# Reviewing a minibinder for an anti-sigma B factor antagonist

The target is an anti-sigma B factor antagonist from Pseudomonadota, possibly a single domain of the protein. The site is a largely helical surface, bordered by loops, where nonpolar side chains lie among polar and charged ones. The binder has 68 residues and meets it with two helices. Every structure and outcome here is a computed prediction, and no binding has been measured.

Target sequence: MSTSPLRIEGELTIYRAAELKDTLLAAVAANDTLEIDLSAVEEFDTAGVQLLMLAKRAATATGHTLRLTGHSAPVLDVFELLDLSQHFGDPIVLPA

Starting design: SRKKRIKKILKKLEEQMEVNFDVLDAISEADDSDISEELKEEIYKKFEKFKKKMLSEARKIKKEEKEQ

The predicted pose of the binder on its target:
Amino acid sequence: MSTSPLRIEGELTIYRAAELKDTLLAAVAANDTLEIDLSAVEEFDTAGVQLLMLAKRAATATGHTLRLTGHSAPVLDVFELLDLSQHFGDPIVLPA
Amino acid sequence: SRKKRIKKILKKLEEQMEVNFDVLDAISEADDSDISEELKEEIYKKFEKFKKKMLSEARKIKKEEKEQ
């Protein structure tokens, strides 16, 4: 069973929140395990954190799994600042 | 401690998440009805202010630990 990652490109911000909310919730519902590829995220703020929190809550509520991968530099910056790697529980490969 | 203060910020983000998405749902539904662009812009401006405040608070916490 191949599951293609959902790749978010560009801004993961409030200005795309309505679009991304619908996309993320649909993807979580459609997949036992949803992988979100964050490698092309160029802008990431607390609104992006809230979108990911929403997706994780939806996955948990439906018995599905959310996995975050490929954290870009802007994403890592926020994750480190807010200790989010522990909160989401995904392994993060940090550059040395 | 920093970890405890950061956890409080995360709790604020989680709590505001529910309100934010309720508002976003209302904006999305109203786009099919008739909501002014000025009102949408004002709502997004408030979201942006909240985002900047949370990140500023977190950076302040990190700076204070470094100076200790």

Each trial edits the running best and is compared with it, beginning with the starting design.

## Trial 1: N20K + F21W + L24N

On the binder's first helix, Asn20 hydrogen-bonds to target Gln50, Phe21 rests against target Lys21, Gln50, Leu51 and Leu54, and Leu24 touches target Ile14. The calculation strongly disfavors the edits.

No reliable bound arrangement emerges, so the new contacts are unknown. Added bulk, added charge and the loss of a nonpolar side chain could each contribute.

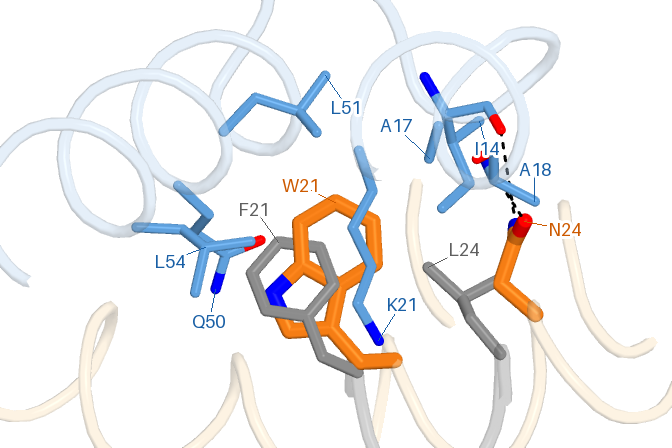
F21W and L24N near target Ile14, Lys21, Gln50, Leu51 and Leu54, with old side chains in gray, new ones in orange and target residues in blue. The close-ups each come from a single predicted structure, whose polar contacts are dashed; the text counts only contacts that most of the models share.

## Trial 2: R2W + K3Y + F50S

These binder positions are peripheral: Arg2 has no lasting contact, Lys3 grazes target Gln86, and Phe50 grazes target Gln50. The predicted effect is neutral, and the starting design stays.

Binder Trp2 and Ser50 make no steady contact, while Tyr3 only brushes target Asp83 and Gln86. These side chains probably lie too far out to matter much.

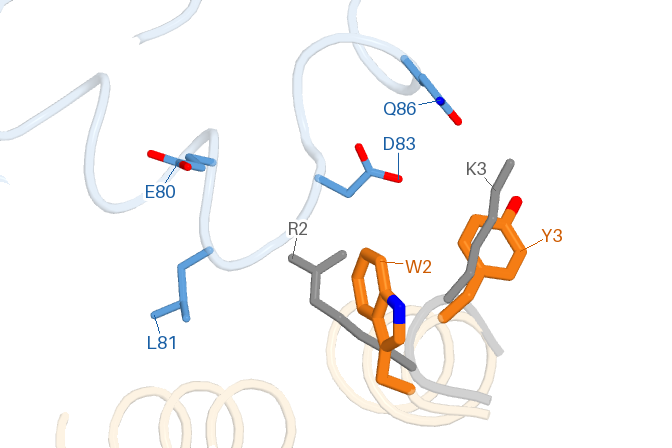
K3Y and R2W beside target Glu80, Leu81, Asp83 and Gln86.

## Trial 3: K51V

Lys51, on the binder's second helix, lies against target Asp45. The calculation shows no real preference, so the edit is not kept.

Valine touches target Asp45, Thr46 and Ala47, with a backbone hydrogen bond to Thr46. Elsewhere, binder Leu24 and Ala58 lose their packing, which may offset the gains. A positive charge beside target Asp45 appears dispensable.

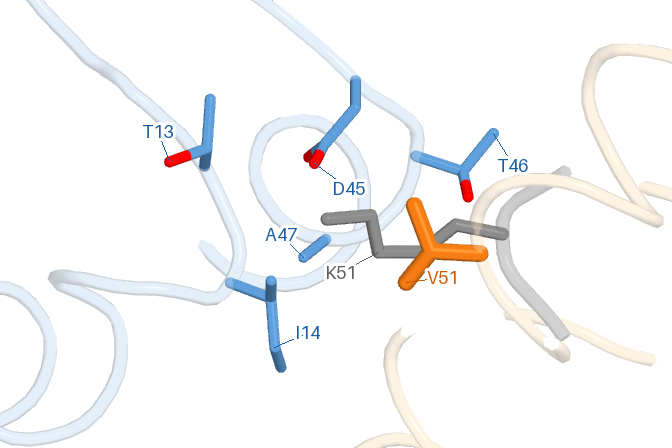
K51V with target Asp45, Thr46 and Ala47.

## Trial 4: M17T + Y44M

Binder Met17 sits against target Gln50, Met53 and Leu54, while binder Tyr44 covers target Ile14 and Tyr15. The predicted effect is negative, and both edits are dropped.

The shorter binder Thr17 no longer reaches target Met53; binder Met44 keeps the tyrosine's partners. Less nonpolar surface at 17 or the missing ring at 44 could be responsible.

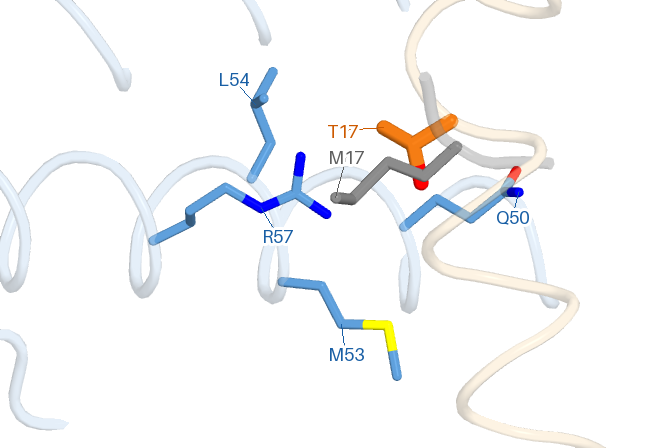
M17T facing target Gln50, Met53, Leu54 and Arg57.

## Trial 5: I6M + M17I

Binder Ile6 contacts target Leu82 and Asp83, and binder Met17 contacts target Gln50, Met53 and Leu54. This pair is favored by the calculation and becomes the running best.

Both replacements keep the same partners. Binder Leu13 gains target Met53 and binder Phe47 gains target Asp45 and Thr46, though some packing elsewhere is lost. Changing side-chain shape while staying nonpolar may seat the helices better, but neither edit can be credited alone.

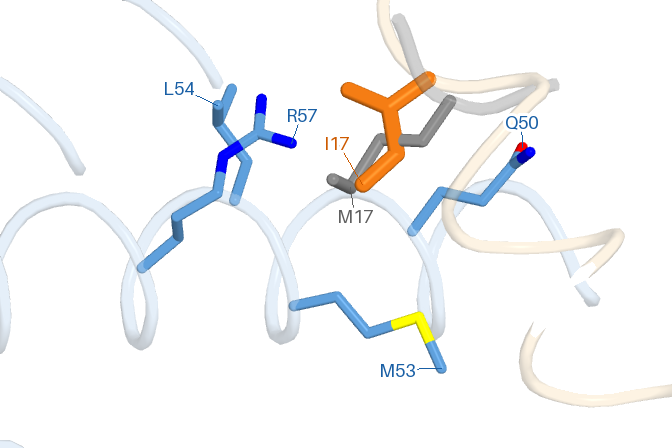
M17I among target Gln50, Met53, Leu54 and Arg57.

## Trial 6: I17M + K51D

Binder Ile17 touches target Gln50, Met53 and Leu54, and binder Lys51 now touches target Asp45 and Thr46. The predicted effect is negligible, leaving the trial 5 design in place.

The restored methionine misses target Met53. Binder Asp51 hydrogen-bonds to target Thr46, including its backbone, but brings a negative charge close to target Asp45. The new bonding and the repulsion may roughly cancel.

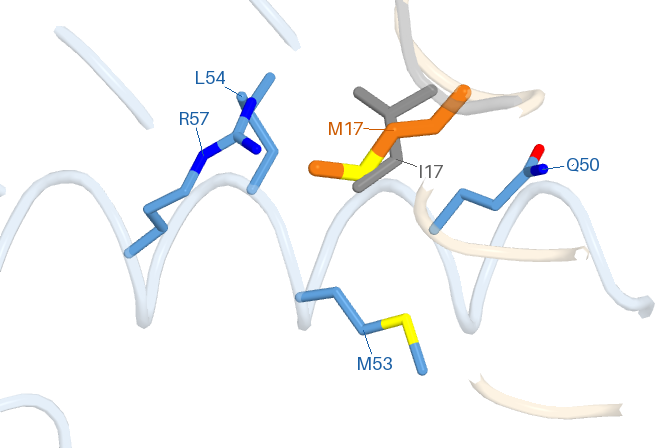
I17M with target Gln50, Met53, Leu54 and Arg57.

## Trial 7: Q16N + Y44L + F47L

Binder Gln16 only skims target Gln50. Binder Tyr44 covers target Ile14 and Tyr15, and binder Phe47 spans target Ile14, Asp45, Thr46 and Ala47. The predicted effect is strongly negative, and the edits are discarded.

Binder Asn16 remains marginal. Binder Leu44 loses target Tyr15 and hardly reaches Ile14, while binder Leu47 retains only target Ile14. The likely explanation is that leucines cannot cover these loops as the broad aromatic rings do.

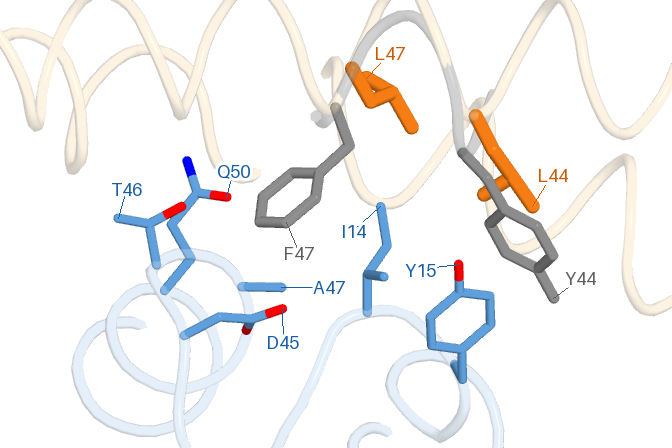
F47L and Y44L opposite target Ile14, Tyr15, Asp45, Thr46 and Ala47.

## Trial 8: K3G + F21W

Binder Lys3 has no stable partner here, whereas binder Phe21 nestles against target Ala17, Gln50 and Leu51. The pair is heavily disfavored by the calculation and is set aside.

As in trial 1, the complex cannot be modelled with confidence. The shared edit, F21W, suggests that tryptophan is too large for this spot. It is not tested alone, however, and glycine could also weaken the start of the helix.

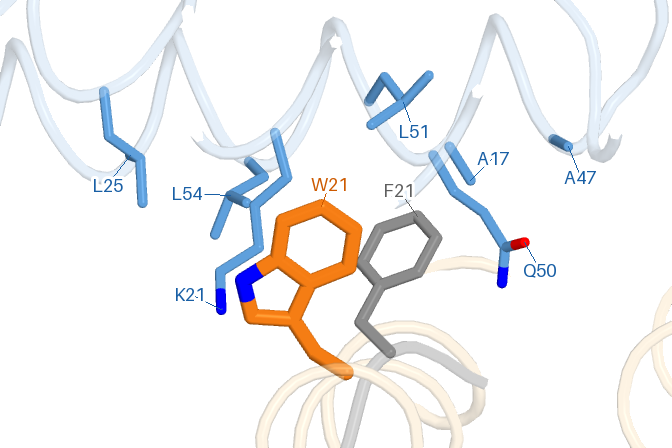
F21W near target Ala17, Lys21, Gln50, Leu51 and Leu54.

## Trial 9: E18D + F21M + K51Q

Binder Glu18 forms a salt bridge with target Arg57. Binder Phe21 meets target Ala17, Gln50 and Leu51, and binder Lys51 meets target Asp45 and Thr46. The predicted effect is positive, making this the running best.

Binder Asp18 preserves the salt bridge, and binder Met21 lies against target Lys21, Gln50 and Leu51. Binder Gln51 keeps its neighbors and hydrogen-bonds to the target Thr46 backbone, although binder Phe47 loses target Asp45, Thr46 and Ala47. Methionine's flexibility and glutamine's uncharged hydrogen bonding are plausible benefits, but their shares are unknown.

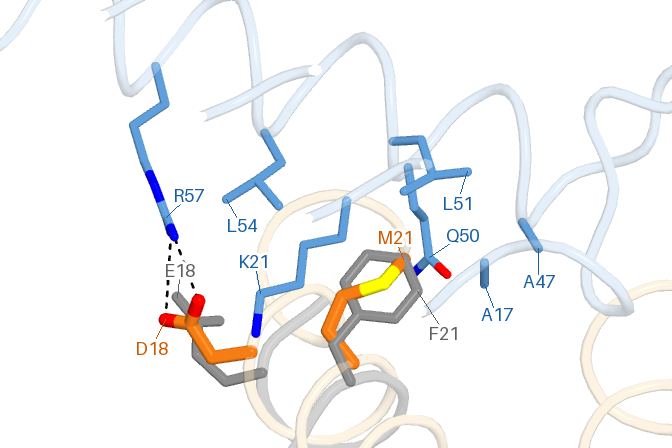
F21M and E18D with target Lys21, Gln50, Leu51 and Arg57.

## Trial 10: I17M + M21I

Binder Ile17 rests on target Gln50, Met53 and Leu54; one turn along, binder Met21 rests on target Lys21, Gln50 and Leu51. The calculation disfavors the swap, so the trial 9 design stays.

Both positions keep their partners, with binder Met17 adding target Arg57 and binder Ile21 adding target Leu54. These contacts do not explain the decline. Since I17M is part of a neutral pair in trial 6, branching at 21 is a tentative suspect.

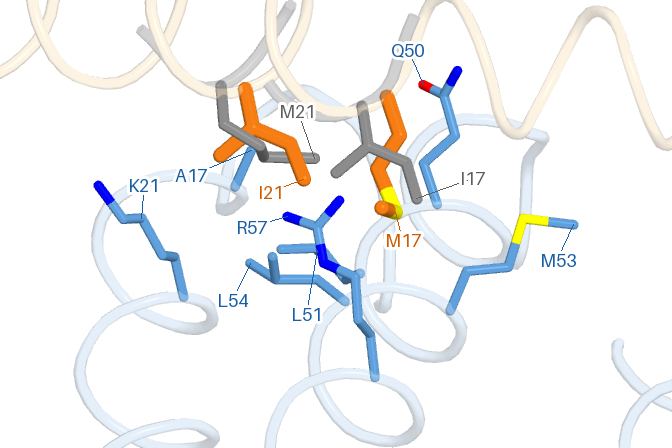
M21I and I17M against target Lys21, Gln50, Leu51, Met53, Leu54 and Arg57.

## Trial 11: L10W + E14P

Binder Leu10 lies against target Met53 and Leu84, and binder Glu14 also touches that methionine. The predicted effect is large and negative; neither edit is retained.

Binder Trp10 gives up both nonpolar partners, instead touching target Asp83 and hydrogen-bonding to the target Leu82 backbone. Binder Pro14 still meets target Met53, but proline lacks the backbone NH that a helix needs. Poor fit and helix distortion are both plausible causes.

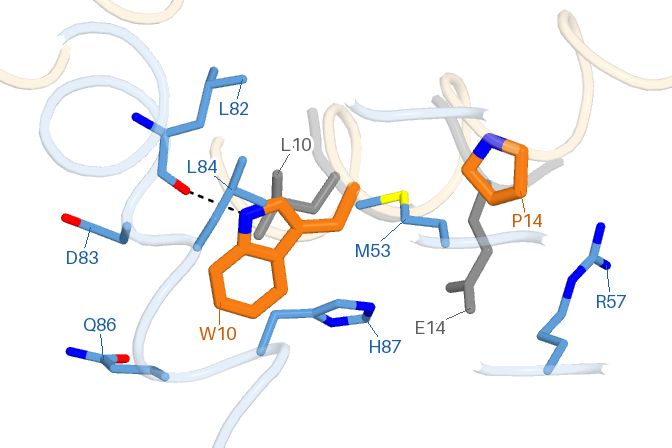
L10W and E14P near target Met53, Leu82, Asp83 and Leu84.

## Trial 12: A58M + R59M

Ala58 and Arg59, late in the binder's second helix, both contact target Leu81. The edits are sharply disfavored by the calculation and are not adopted.

Binder Met58 still touches target Leu81, but binder Met59 merely brushes target Asp77, Val78 and Leu81. Farther away, binder Leu13 loses target Met53 and binder Tyr44 loses target Ile14. Extra bulk at 58 may shift the whole binder, though losing the arginine could matter too.

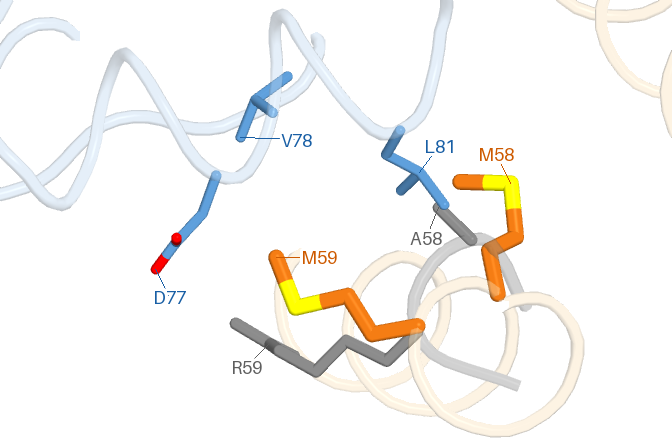
A58M and R59M beside target Asp77, Val78 and Leu81, with the old binder superimposed on the new pose.

## Trial 13: N20H

Binder Asn20 hydrogen-bonds to target Gln50. The calculation favors this single edit, which joins the running best.

Histidine keeps the hydrogen bond. Binder Leu24 gains target Ala17, while binder Leu13 stops packing against target Gln50. The gain belongs to N20H, though the contacts do not clearly explain it; the ring may offer better geometry for the same bond.

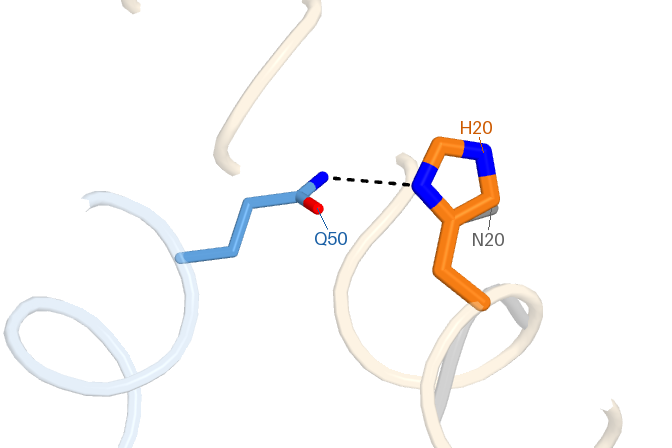
N20H next to target Gln50.

## Trial 14: I9E + L10A

Binder Ile9 lightly touches target Leu82, and binder Leu10 fits against target Met53 and Leu84. The predicted effect is markedly negative, so the trial 13 design stands.

Binder Glu9 finds no steady partner, and binder Ala10 only grazes target Met53, Leu82 and Leu84. Shortening the leucine probably leaves this nonpolar patch poorly covered, although the new charge at 9 may add to the cost.

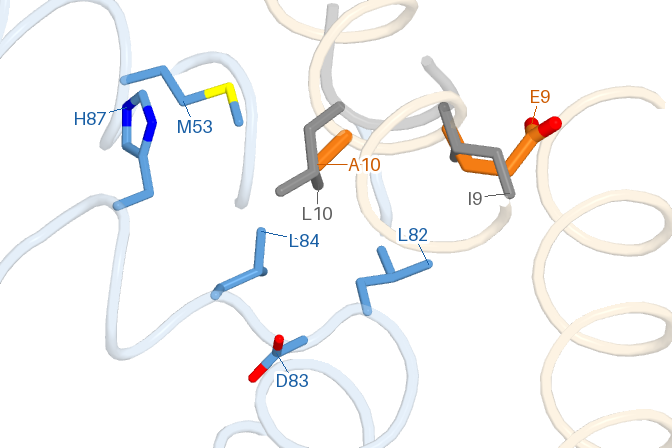
L10A and I9E facing target Met53, Leu82 and Leu84.

## Trial 15: M6Q + L10Q + I17L

Binder Met6 contacts target Leu82 and Asp83, binder Leu10 contacts target Met53 and Leu84, and binder Ile17 contacts target Gln50, Met53 and Leu54. This set is disfavored by the calculation and is left out.

Binder Leu17 keeps the same partners. The glutamines hydrogen-bond to the target backbone from Leu81 to Asp83, and binder Gln10 also bonds to target His87. However, position 10 loses target Met53, and binder Lys62 loses a salt bridge to target Asp83. The new bonds may not repay the cost of removing water from polar groups.

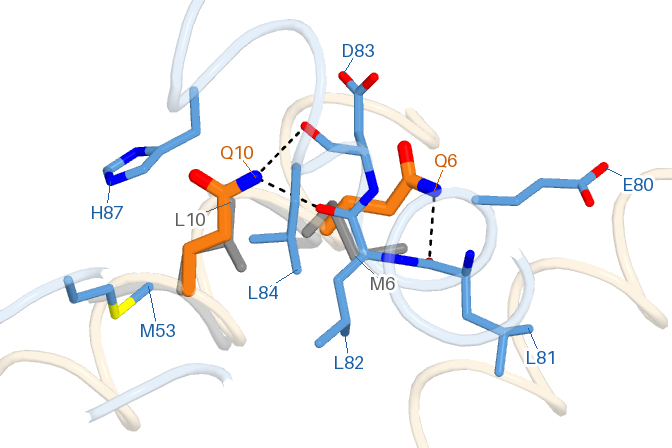
L10Q and M6Q with target Met53, Leu81, Leu82, Asp83, Leu84 and His87.

## Trial 16: I17Q

Binder Ile17 sits against target Gln50, Met53 and Leu54. The predicted effect of the edit is negative, and isoleucine stays.

Glutamine keeps target Gln50 and Leu54 but loses Met53. Methionine loses the same contact in trial 6 without an overall penalty, so the likelier problem is a polar amide in nonpolar surroundings.

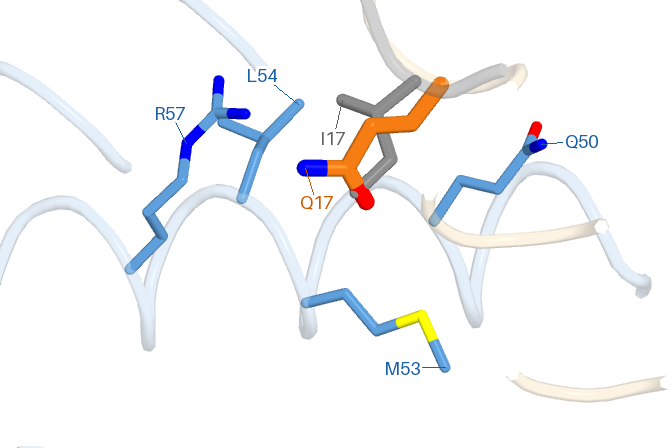
I17Q opposite target Gln50, Met53, Leu54 and Arg57.

## The resulting design

The overall best is the trial 13 design, carrying I6M + M17I + E18D + N20H + F21M + K51Q. The calculation strongly favors it over the start, and its interface is predicted with confidence.

Final design: SRKKRMKKILKKLEEQIDVHMDVLDAISEADDSDISEELKEEIYKKFEKFQKKMLSEARKIKKEEKEQ

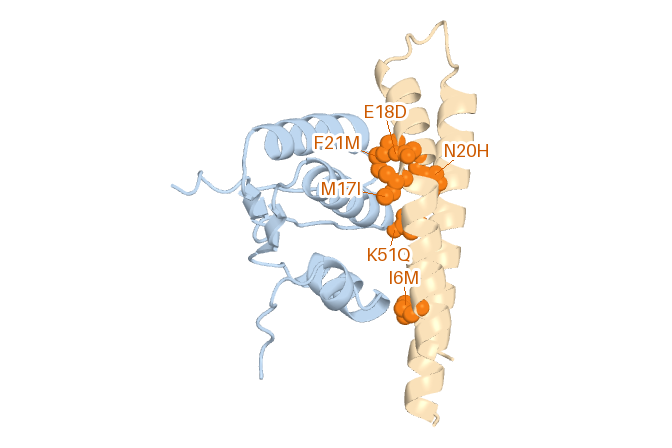
The whole final complex, with the target in pale blue, the binder in pale orange and side chains that differ from the start as orange spheres.

## What this target wants

On the first helix, the predictions favor medium-sized nonpolar side chains: binder Met6, Leu10, Leu13, Ile17, Met21 and Leu24. These follow the target from Leu82 and Leu84, across Met53, Leu54 and Leu51, to Ala17 and Ile14. Histidine is preferred to asparagine at binder position 20, bonding to target Gln50. Binder Asp18 and Asp25 supply acidic partners for target Arg57 and Lys21.

On the second helix, the favored designs keep aromatic binder residues 44 and 47 over target Ile14, with Tyr44 also covering target Tyr15. Binder position 51 tolerates varied chemistry, with glutamine bonding to the target Thr46 backbone. Binder Leu55, Ala58, Arg59 and Lys62 surround target Leu81, and Lys62 also pairs with target Asp83.

The predictions argue against polar residues at binder positions 10 and 17, tryptophan at 10 or 21, alanine at 10, proline at 14, leucines at 44 and 47, and methionines at 58 and 59. Only N20H and I17Q isolate a gain or a loss, so the other preferences are inferred from combined edits.